Researcher: The starting design is a nanobody against dodecin.

Target: MSMLKVIEVLAESDKSWEDAAQYAVNKANDSVRNVRSIYIKNFEAQVEKGKIKKYRINAKISFVLDG

Nanobody: QVQLVESGGGLVQAGGSLRLSCAASGRTEDIHIMGWYRQAPGKQRELVAAILSGGRPLYGDFVKGRFTISRGNAKNTVYLQMNSLSVEDTAVYYCAATDDPVIFNLDGIRNSMKYWGQGTQVTVSS

In silico complex, binder last:
Amino acid sequence: MSMLKVIEVLAESDKSWEDAAQYAVNKANDSVRNVRSIYIKNFEAQVEKGKIKKYRINAKISFVLDG
Amino acid sequence: QVQLVESGGGLVQAGGSLRLSCAASGRTEDIHIMGWYRQAPGKQRELVAAILSGGRPLYGDFVKGRFTISRGNAKNTVYLQMNSLSVEDTAVYYCAATDDPVIFNLDGIRNSMKYWGQGTQVTVSS
């Protein structure tokens, strides 16, 4: 296998930061092969009336390009 | 249905700045991501910047800190502040929006943008 490629992603979820990350990985898998890792750069959440409503991540996903 | 209207394009000298605006109207409650794409003649449309509601922005690699996307406080409006413009930034800039809660900055990954503006021309002269 020839090259590791890194892409950036924004994602959000109503459920959790982990769910947002899983959704991002799933969407990456629809477009590229050999997804290897996700590195979460930032976690944040929208808060409304004392409750977390949206879980947001900014992350990097790595995958291997077939050469 | 959602309508996107861009403004702020025009002619600018190299090294100059422009600020683009995009207002979303209609059924905007389901919009998760707004952003900007651009297309120069003979080139593929490429992501410039995107932002979740209140979240950190995402930029295309070519931006290199020159552009800043932001949201308006109480409205479905996004801004693109473009600084240090060069002739390579000449393109039609499109506002875009989606109800999909994910966006990638890689050209080869098809982002799920659902709504598009008509575009605004930015021309950078040397």

How does it sit?

Modeller: Its CDR3 pairs backbone to backbone with the target strand from Glu8 to Glu12 and covers the neighboring helix. CDR2 lies on the sheet, and CDR1 reaches target Glu12. Numbering is sequential along each chain, with no antibody scheme. All structures and outcomes come from comparing computed predictions, not from measurement. Each round is judged against the reference, the best design so far.

Researcher: Take leucine in place of binder Arg56, which hydrogen-bonds to target Asn42, with threonine in place of Ile103, which pairs with target Leu10.

Modeller: Together they are predicted to weaken binding. Threonine keeps the pairing, and leucine touches the sheet around target Asn42 without the hydrogen bond. Neither change can be blamed alone.

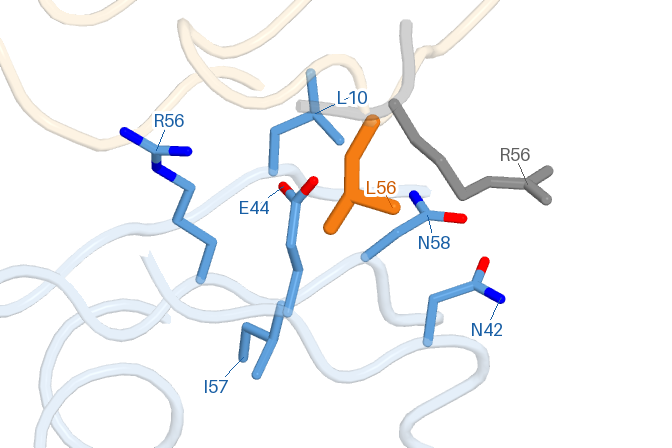
Leucine (orange) in place of binder Arg56 (gray), with target residues in blue, including Asn42 and Glu44. Here and below, any dashes link polar atoms that lie close in one sampled model; a bond that most other predictions lack is treated as absent in the text.

Researcher: And tryptophan in place of Val102, which nestles among target Ala11, Tyr23, Ala24 and Lys27?

Modeller: That is expected to be a far weaker binder. It cannot be placed reliably, probably because the ring is too large for the space between strand and helix.

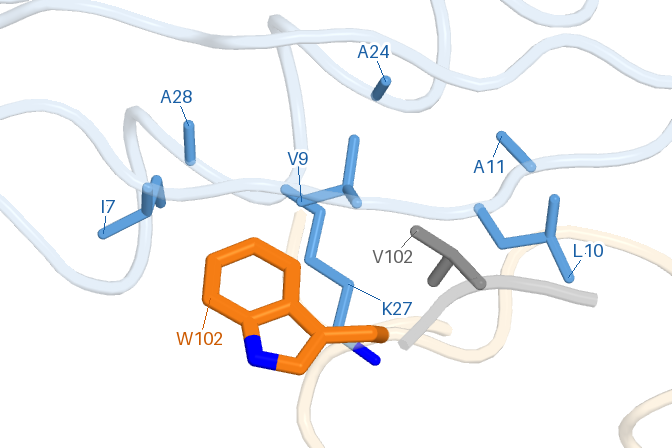
Tryptophan in place of Val102, with target Ala11, Ala24 and Lys27.

Researcher: Binder Leu58 rests against target Glu8 and Leu10. What about glutamate in its place?

Modeller: It is computed to be highly unfavorable, leaving the binding arrangement uncertain. Glutamate likely sacrifices hydrophobic contact while repelling target Glu8.

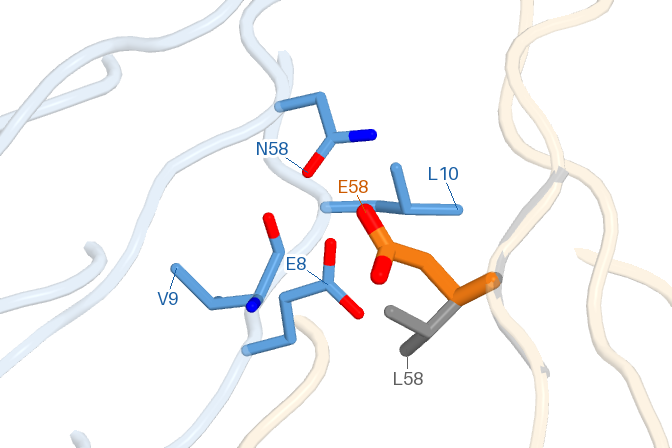
Glutamate in place of Leu58, laid onto the earlier pose, near target Glu8 and Leu10.

Researcher: Consider phenylalanine in place of His32, which hydrogen-bonds to target Glu12, plus isoleucine in place of Leu106, which touches target Ile7 and Phe63.

Modeller: The pair is inferior by the score. The ring touches target Leu10 through Glu12 without hydrogen bonding, and isoleucine finds no consistent partner. Either loss could matter.

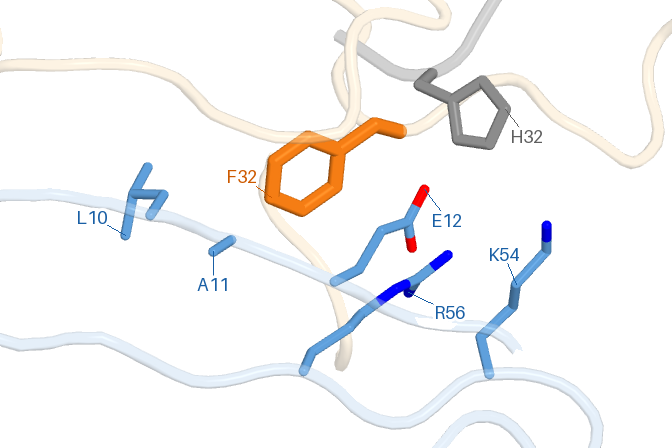
Phenylalanine in place of His32, near target Leu10, Ala11 and Glu12.

Researcher: Suppose isoleucine in place of Leu106 comes with glycine in place of Asn105, which hydrogen-bonds to target Glu8.

Modeller: This is predicted to diminish binding. Glycine retains only backbone pairing, and isoleucine reaches target Ile7 but not Phe63, so both may contribute.

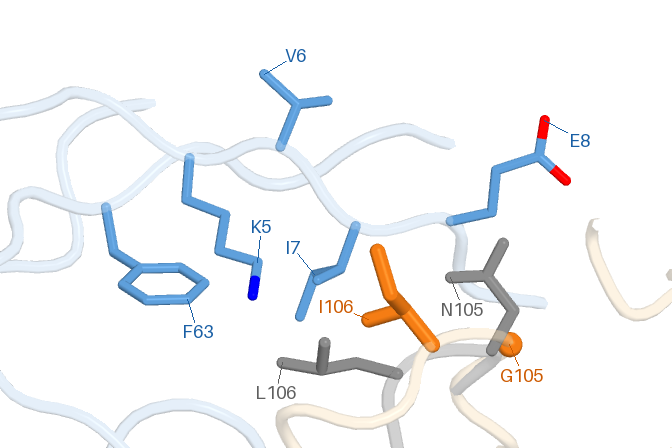
Glycine and isoleucine in place of Asn105 and Leu106, near target Ile7, Glu8 and Phe63.

Researcher: What of arginine in place of Pro101, which pairs with target Glu12 and leans on Tyr23?

Modeller: It is predicted to boost binding greatly and joins the reference. Arginine keeps those contacts, adding a salt bridge to target Asp19 and a hydrogen bond to the Glu12 backbone. Its reach and positive charge seem to suit this acidic patch.

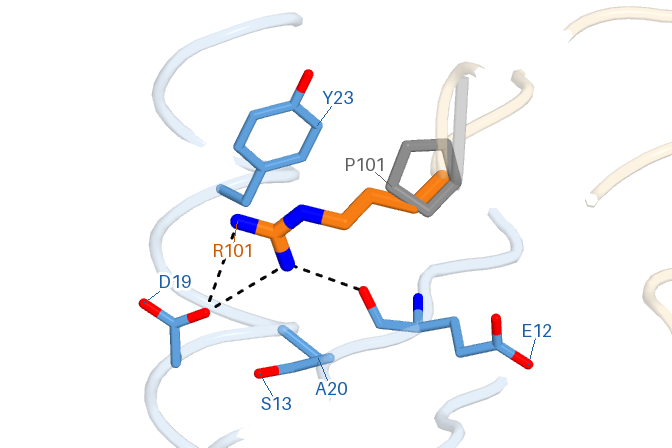
Arginine in place of Pro101, near target Glu12, Asp19 and Tyr23.

Researcher: And serine in place of His32, which now only grazes target Glu12 and Lys54?

Modeller: The score is essentially unchanged, so histidine stays. Serine just brushes target Glu12, suggesting that neither residue contributes much.

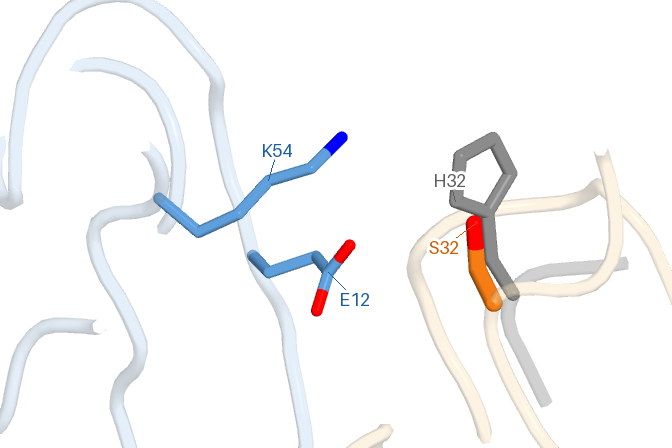
Serine in place of His32, near target Glu12 and Lys54.

Researcher: How about leucine in place of Ile109, which touches target Ile7, Ser31 and Val32?

Modeller: It is computed to be about neutral, and the reference stands. Leucine keeps only target Ser31, and binder Leu106 leaves target Phe63. The contacts don't explain why this costs so little.

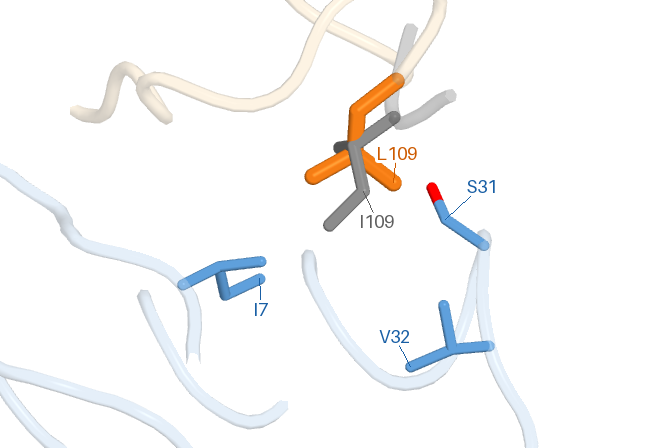
Leucine in place of Ile109, near target Ile7, Ser31 and Val32.

Researcher: Take arginine in place of His32, with its faint contact to target Glu12 and Lys54.

Modeller: This is expected to be a stronger binder and becomes the reference. Salt bridges to target Glu12 and Asp14 apparently outweigh the like charge of nearby Lys54.

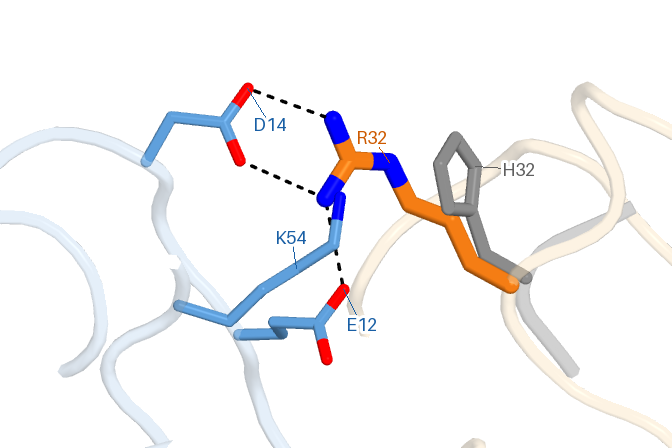
Arginine in place of His32, near target Glu12, Asp14 and Lys54.

Researcher: What does glycine in place of Asn105, the partner of target Glu8, do alone?

Modeller: It is computed to be unfavorable. Backbone pairing survives, so the likely cost is the side chain's packing and its hydrogen bond to the target backbone.

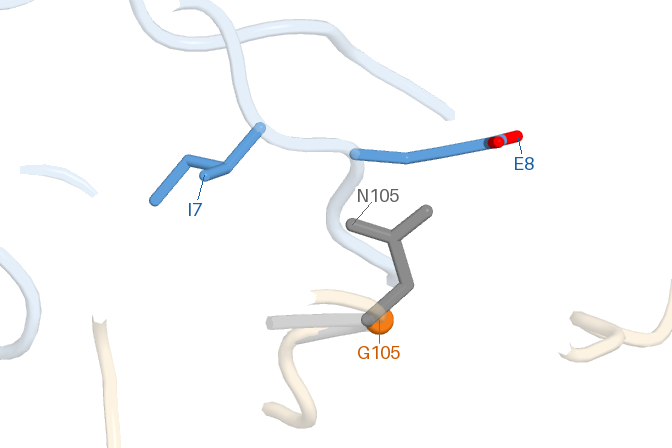
Glycine in place of Asn105, near target Ile7 and Glu8.

Researcher: And phenylalanine in place of Arg32, which bridges target Glu12 and Asp14?

Modeller: Binding is predicted to weaken sharply. The ring lies along target Leu10 through Glu12, the nanobody shifts, and CDR2 sheds contacts. Nonpolar contact seems a poor substitute for those salt bridges.

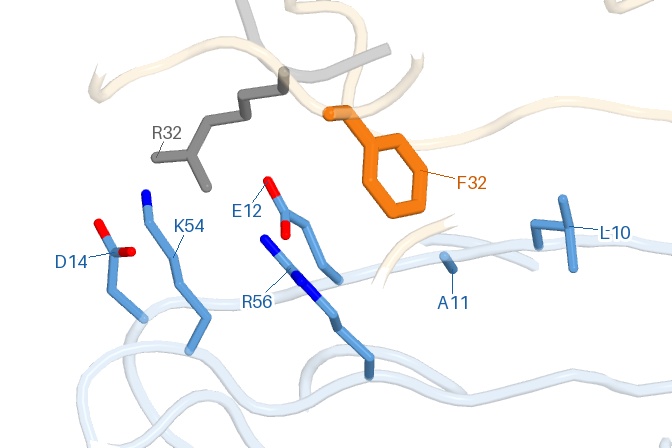
Phenylalanine in place of Arg32, near target Leu10, Glu12 and Asp14.

Researcher: Consider tryptophan in place of Gly54, which skims target Glu44 and Arg56.

Modeller: It is inferior by the score. Tryptophan spreads across the sheet and hydrogen-bonds to target Glu12, but binder Ser53 and Gly55 lose their hydrogen bonds to target Arg56 and Glu44. Its bulk may displace the loop.

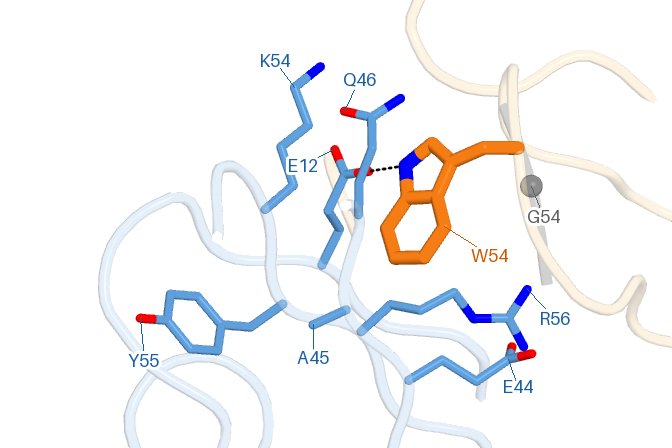
Tryptophan in place of Gly54, near target Glu12, Glu44 and Arg56.

Researcher: What about asparagine in place of the salt-bridging Arg32, with serine in place of the lightly touching Gly54?

Modeller: That combination is expected to be a weaker binder. Asparagine hydrogen-bonds to target Glu12 and serine to target Arg56. The missing salt bridges may be responsible, though binder Gly55 also loses its hydrogen bond.

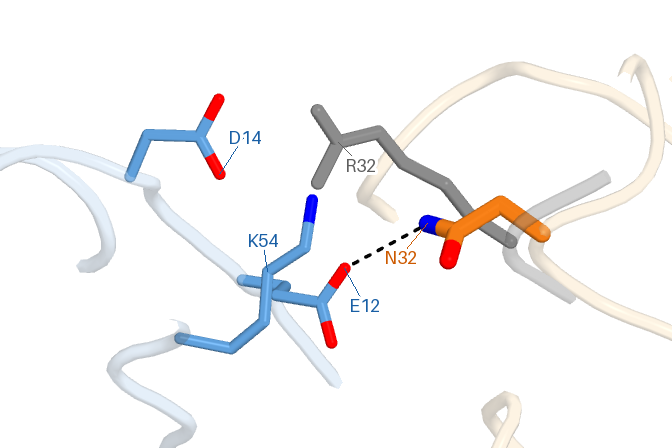
Asparagine in place of Arg32, near target Glu12 and Asp14.

Researcher: Take aspartate in place of Gly54, plus alanine in place of Gly55, whose backbone hydrogen-bonds to target Glu44.

Modeller: These are computed to be unfavorable together. Aspartate forms a salt bridge with target Arg56, which alanine also touches. That perhaps fails to repay the hydrogen bonds lost at binder positions 53 and 55.

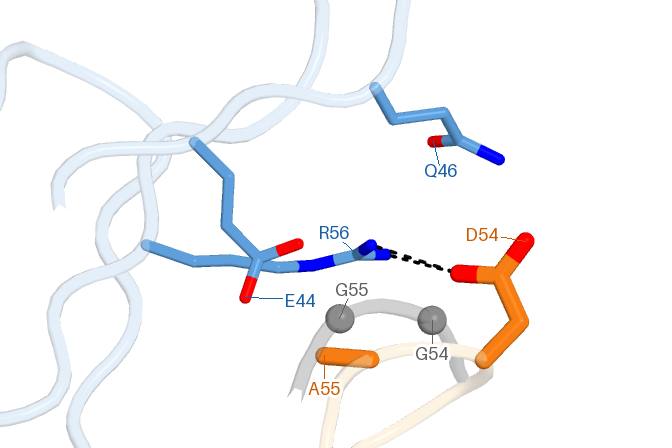
Aspartate and alanine in place of Gly54 and Gly55, near target Glu44 and Arg56.

Researcher: And simply asparagine in place of Gly54, beside target Glu44 and Arg56?

Modeller: It is predicted to diminish binding. Asparagine hydrogen-bonds to target Glu44, while binder Gly55 stops doing so. Glycine at 54 may allow a loop shape that side chains disturb.

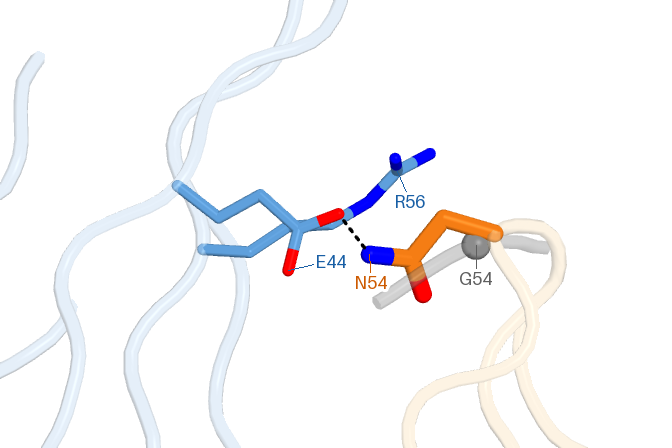
Asparagine in place of Gly54, near target Glu44 and Arg56.

Researcher: Consider tyrosine in place of both Gly55, bonded to target Glu44, and Leu106, now touching target Ile7.

Modeller: The pair is predicted to strengthen binding, and both enter the reference. Binder Tyr55 covers target Glu44, Arg56 and Ile57 and hydrogen-bonds to the Asn58 backbone. Binder Tyr106 meets target Lys5, Ile7 and Phe63. Broader coverage by the rings plausibly helps, but their shares cannot be separated.

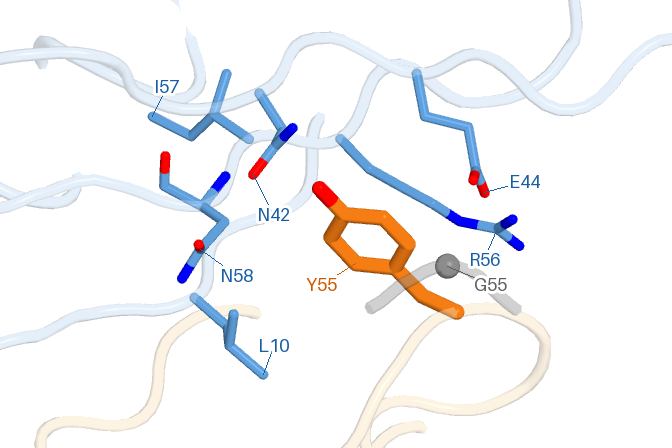
Tyrosine in place of Gly55, near target Glu44, Arg56, Ile57 and Asn58.

Researcher: What of isoleucine in place of Arg101, the salt-bridge partner of target Asp19?

Modeller: It is far inferior by the score. Backbone pairing and contact with target Glu12 and Tyr23 remain, which points to arginine's salt bridge and extra hydrogen bond as its advantage.

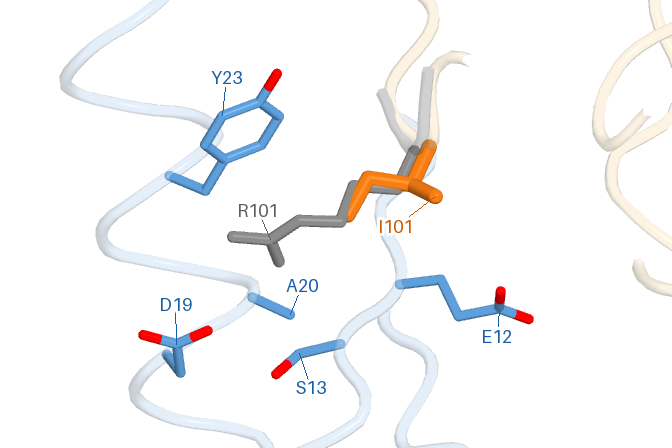
Isoleucine in place of Arg101, near target Glu12, Asp19 and Tyr23.

Researcher: And tryptophan in place of Phe104, which sits against target Val9, Ala24, Lys27 and Ala28?

Modeller: A weaker binder is expected. Tryptophan keeps those neighbors and adds target Ile7, so the contacts offer no explanation, though crowding is possible.

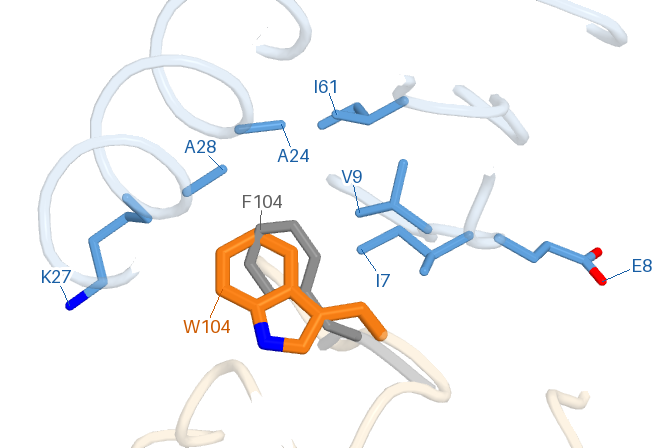
Tryptophan in place of Phe104, near target Ile7, Val9 and Ala28.

Researcher: How about valine in place of Leu52, which touches target Leu10 and Glu12?

Modeller: That change is computed to be unfavorable. Valine keeps those partners, but binder Gly54 loses its hydrogen bond to target Arg56, and binder Ile109 leaves target Ile7. The shorter side chain may alter how the nanobody settles.

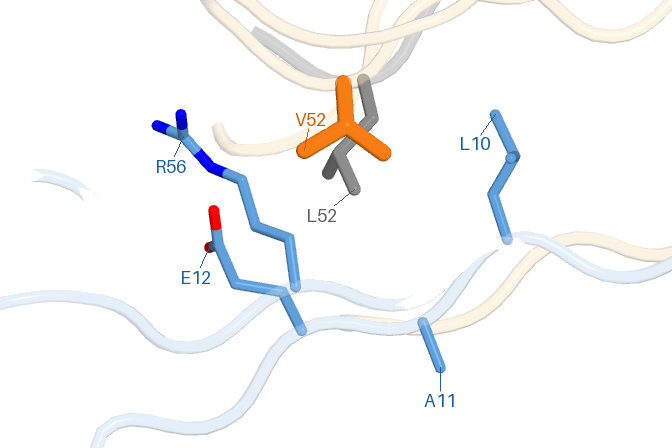
Valine in place of Leu52, near target Leu10 and Glu12.

Researcher: Which design comes out best?

Modeller: The one carrying Arg32, Tyr55, Arg101 and Tyr106. Its interface is confidently modelled, and it is expected to be a far stronger binder than the start.

Final design: QVQLVESGGGLVQAGGSLRLSCAASGRTEDIRIMGWYRQAPGKQRELVAAILSGYRPLYGDFVKGRFTISRGNAKNTVYLQMNSLSVEDTAVYYCAATDDRVIFNYDGIRNSMKYWGQGTQVTVSS

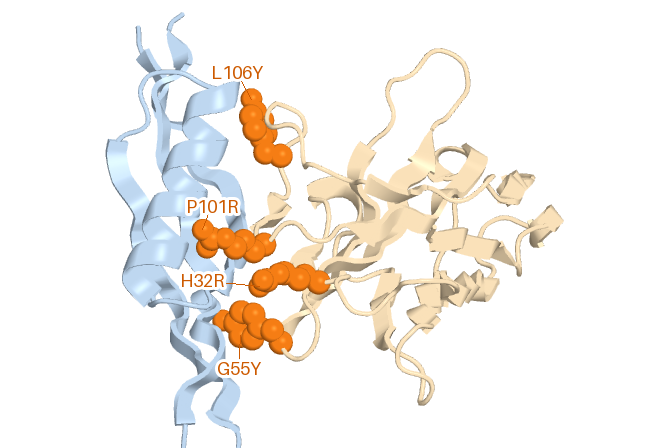
The final complex, with dodecin pale blue, the nanobody pale orange and the changed side chains as orange spheres.

Researcher: So what does this target want?

Modeller: The predictions favor a CDR3 that pairs with the target strand through positions 101, 103 and 105, with asparagine's side chain reinforcing 105. Long, positive side chains at binder 32 and 101 suit target Glu12, Asp14 and Asp19. Hydrophobic residues need to fit: valine at 102, phenylalanine at 104, and leucine at 52 and 58. Tyrosines at 55 and 106 are favored as a pair, while 109 tolerates leucine.

The predictions argue against giving up either new arginine, or putting tryptophan at 102 or 104 or glutamate at 58. They also favor keeping binder Gly54, since every variant replacing it gained contacts yet fared worse.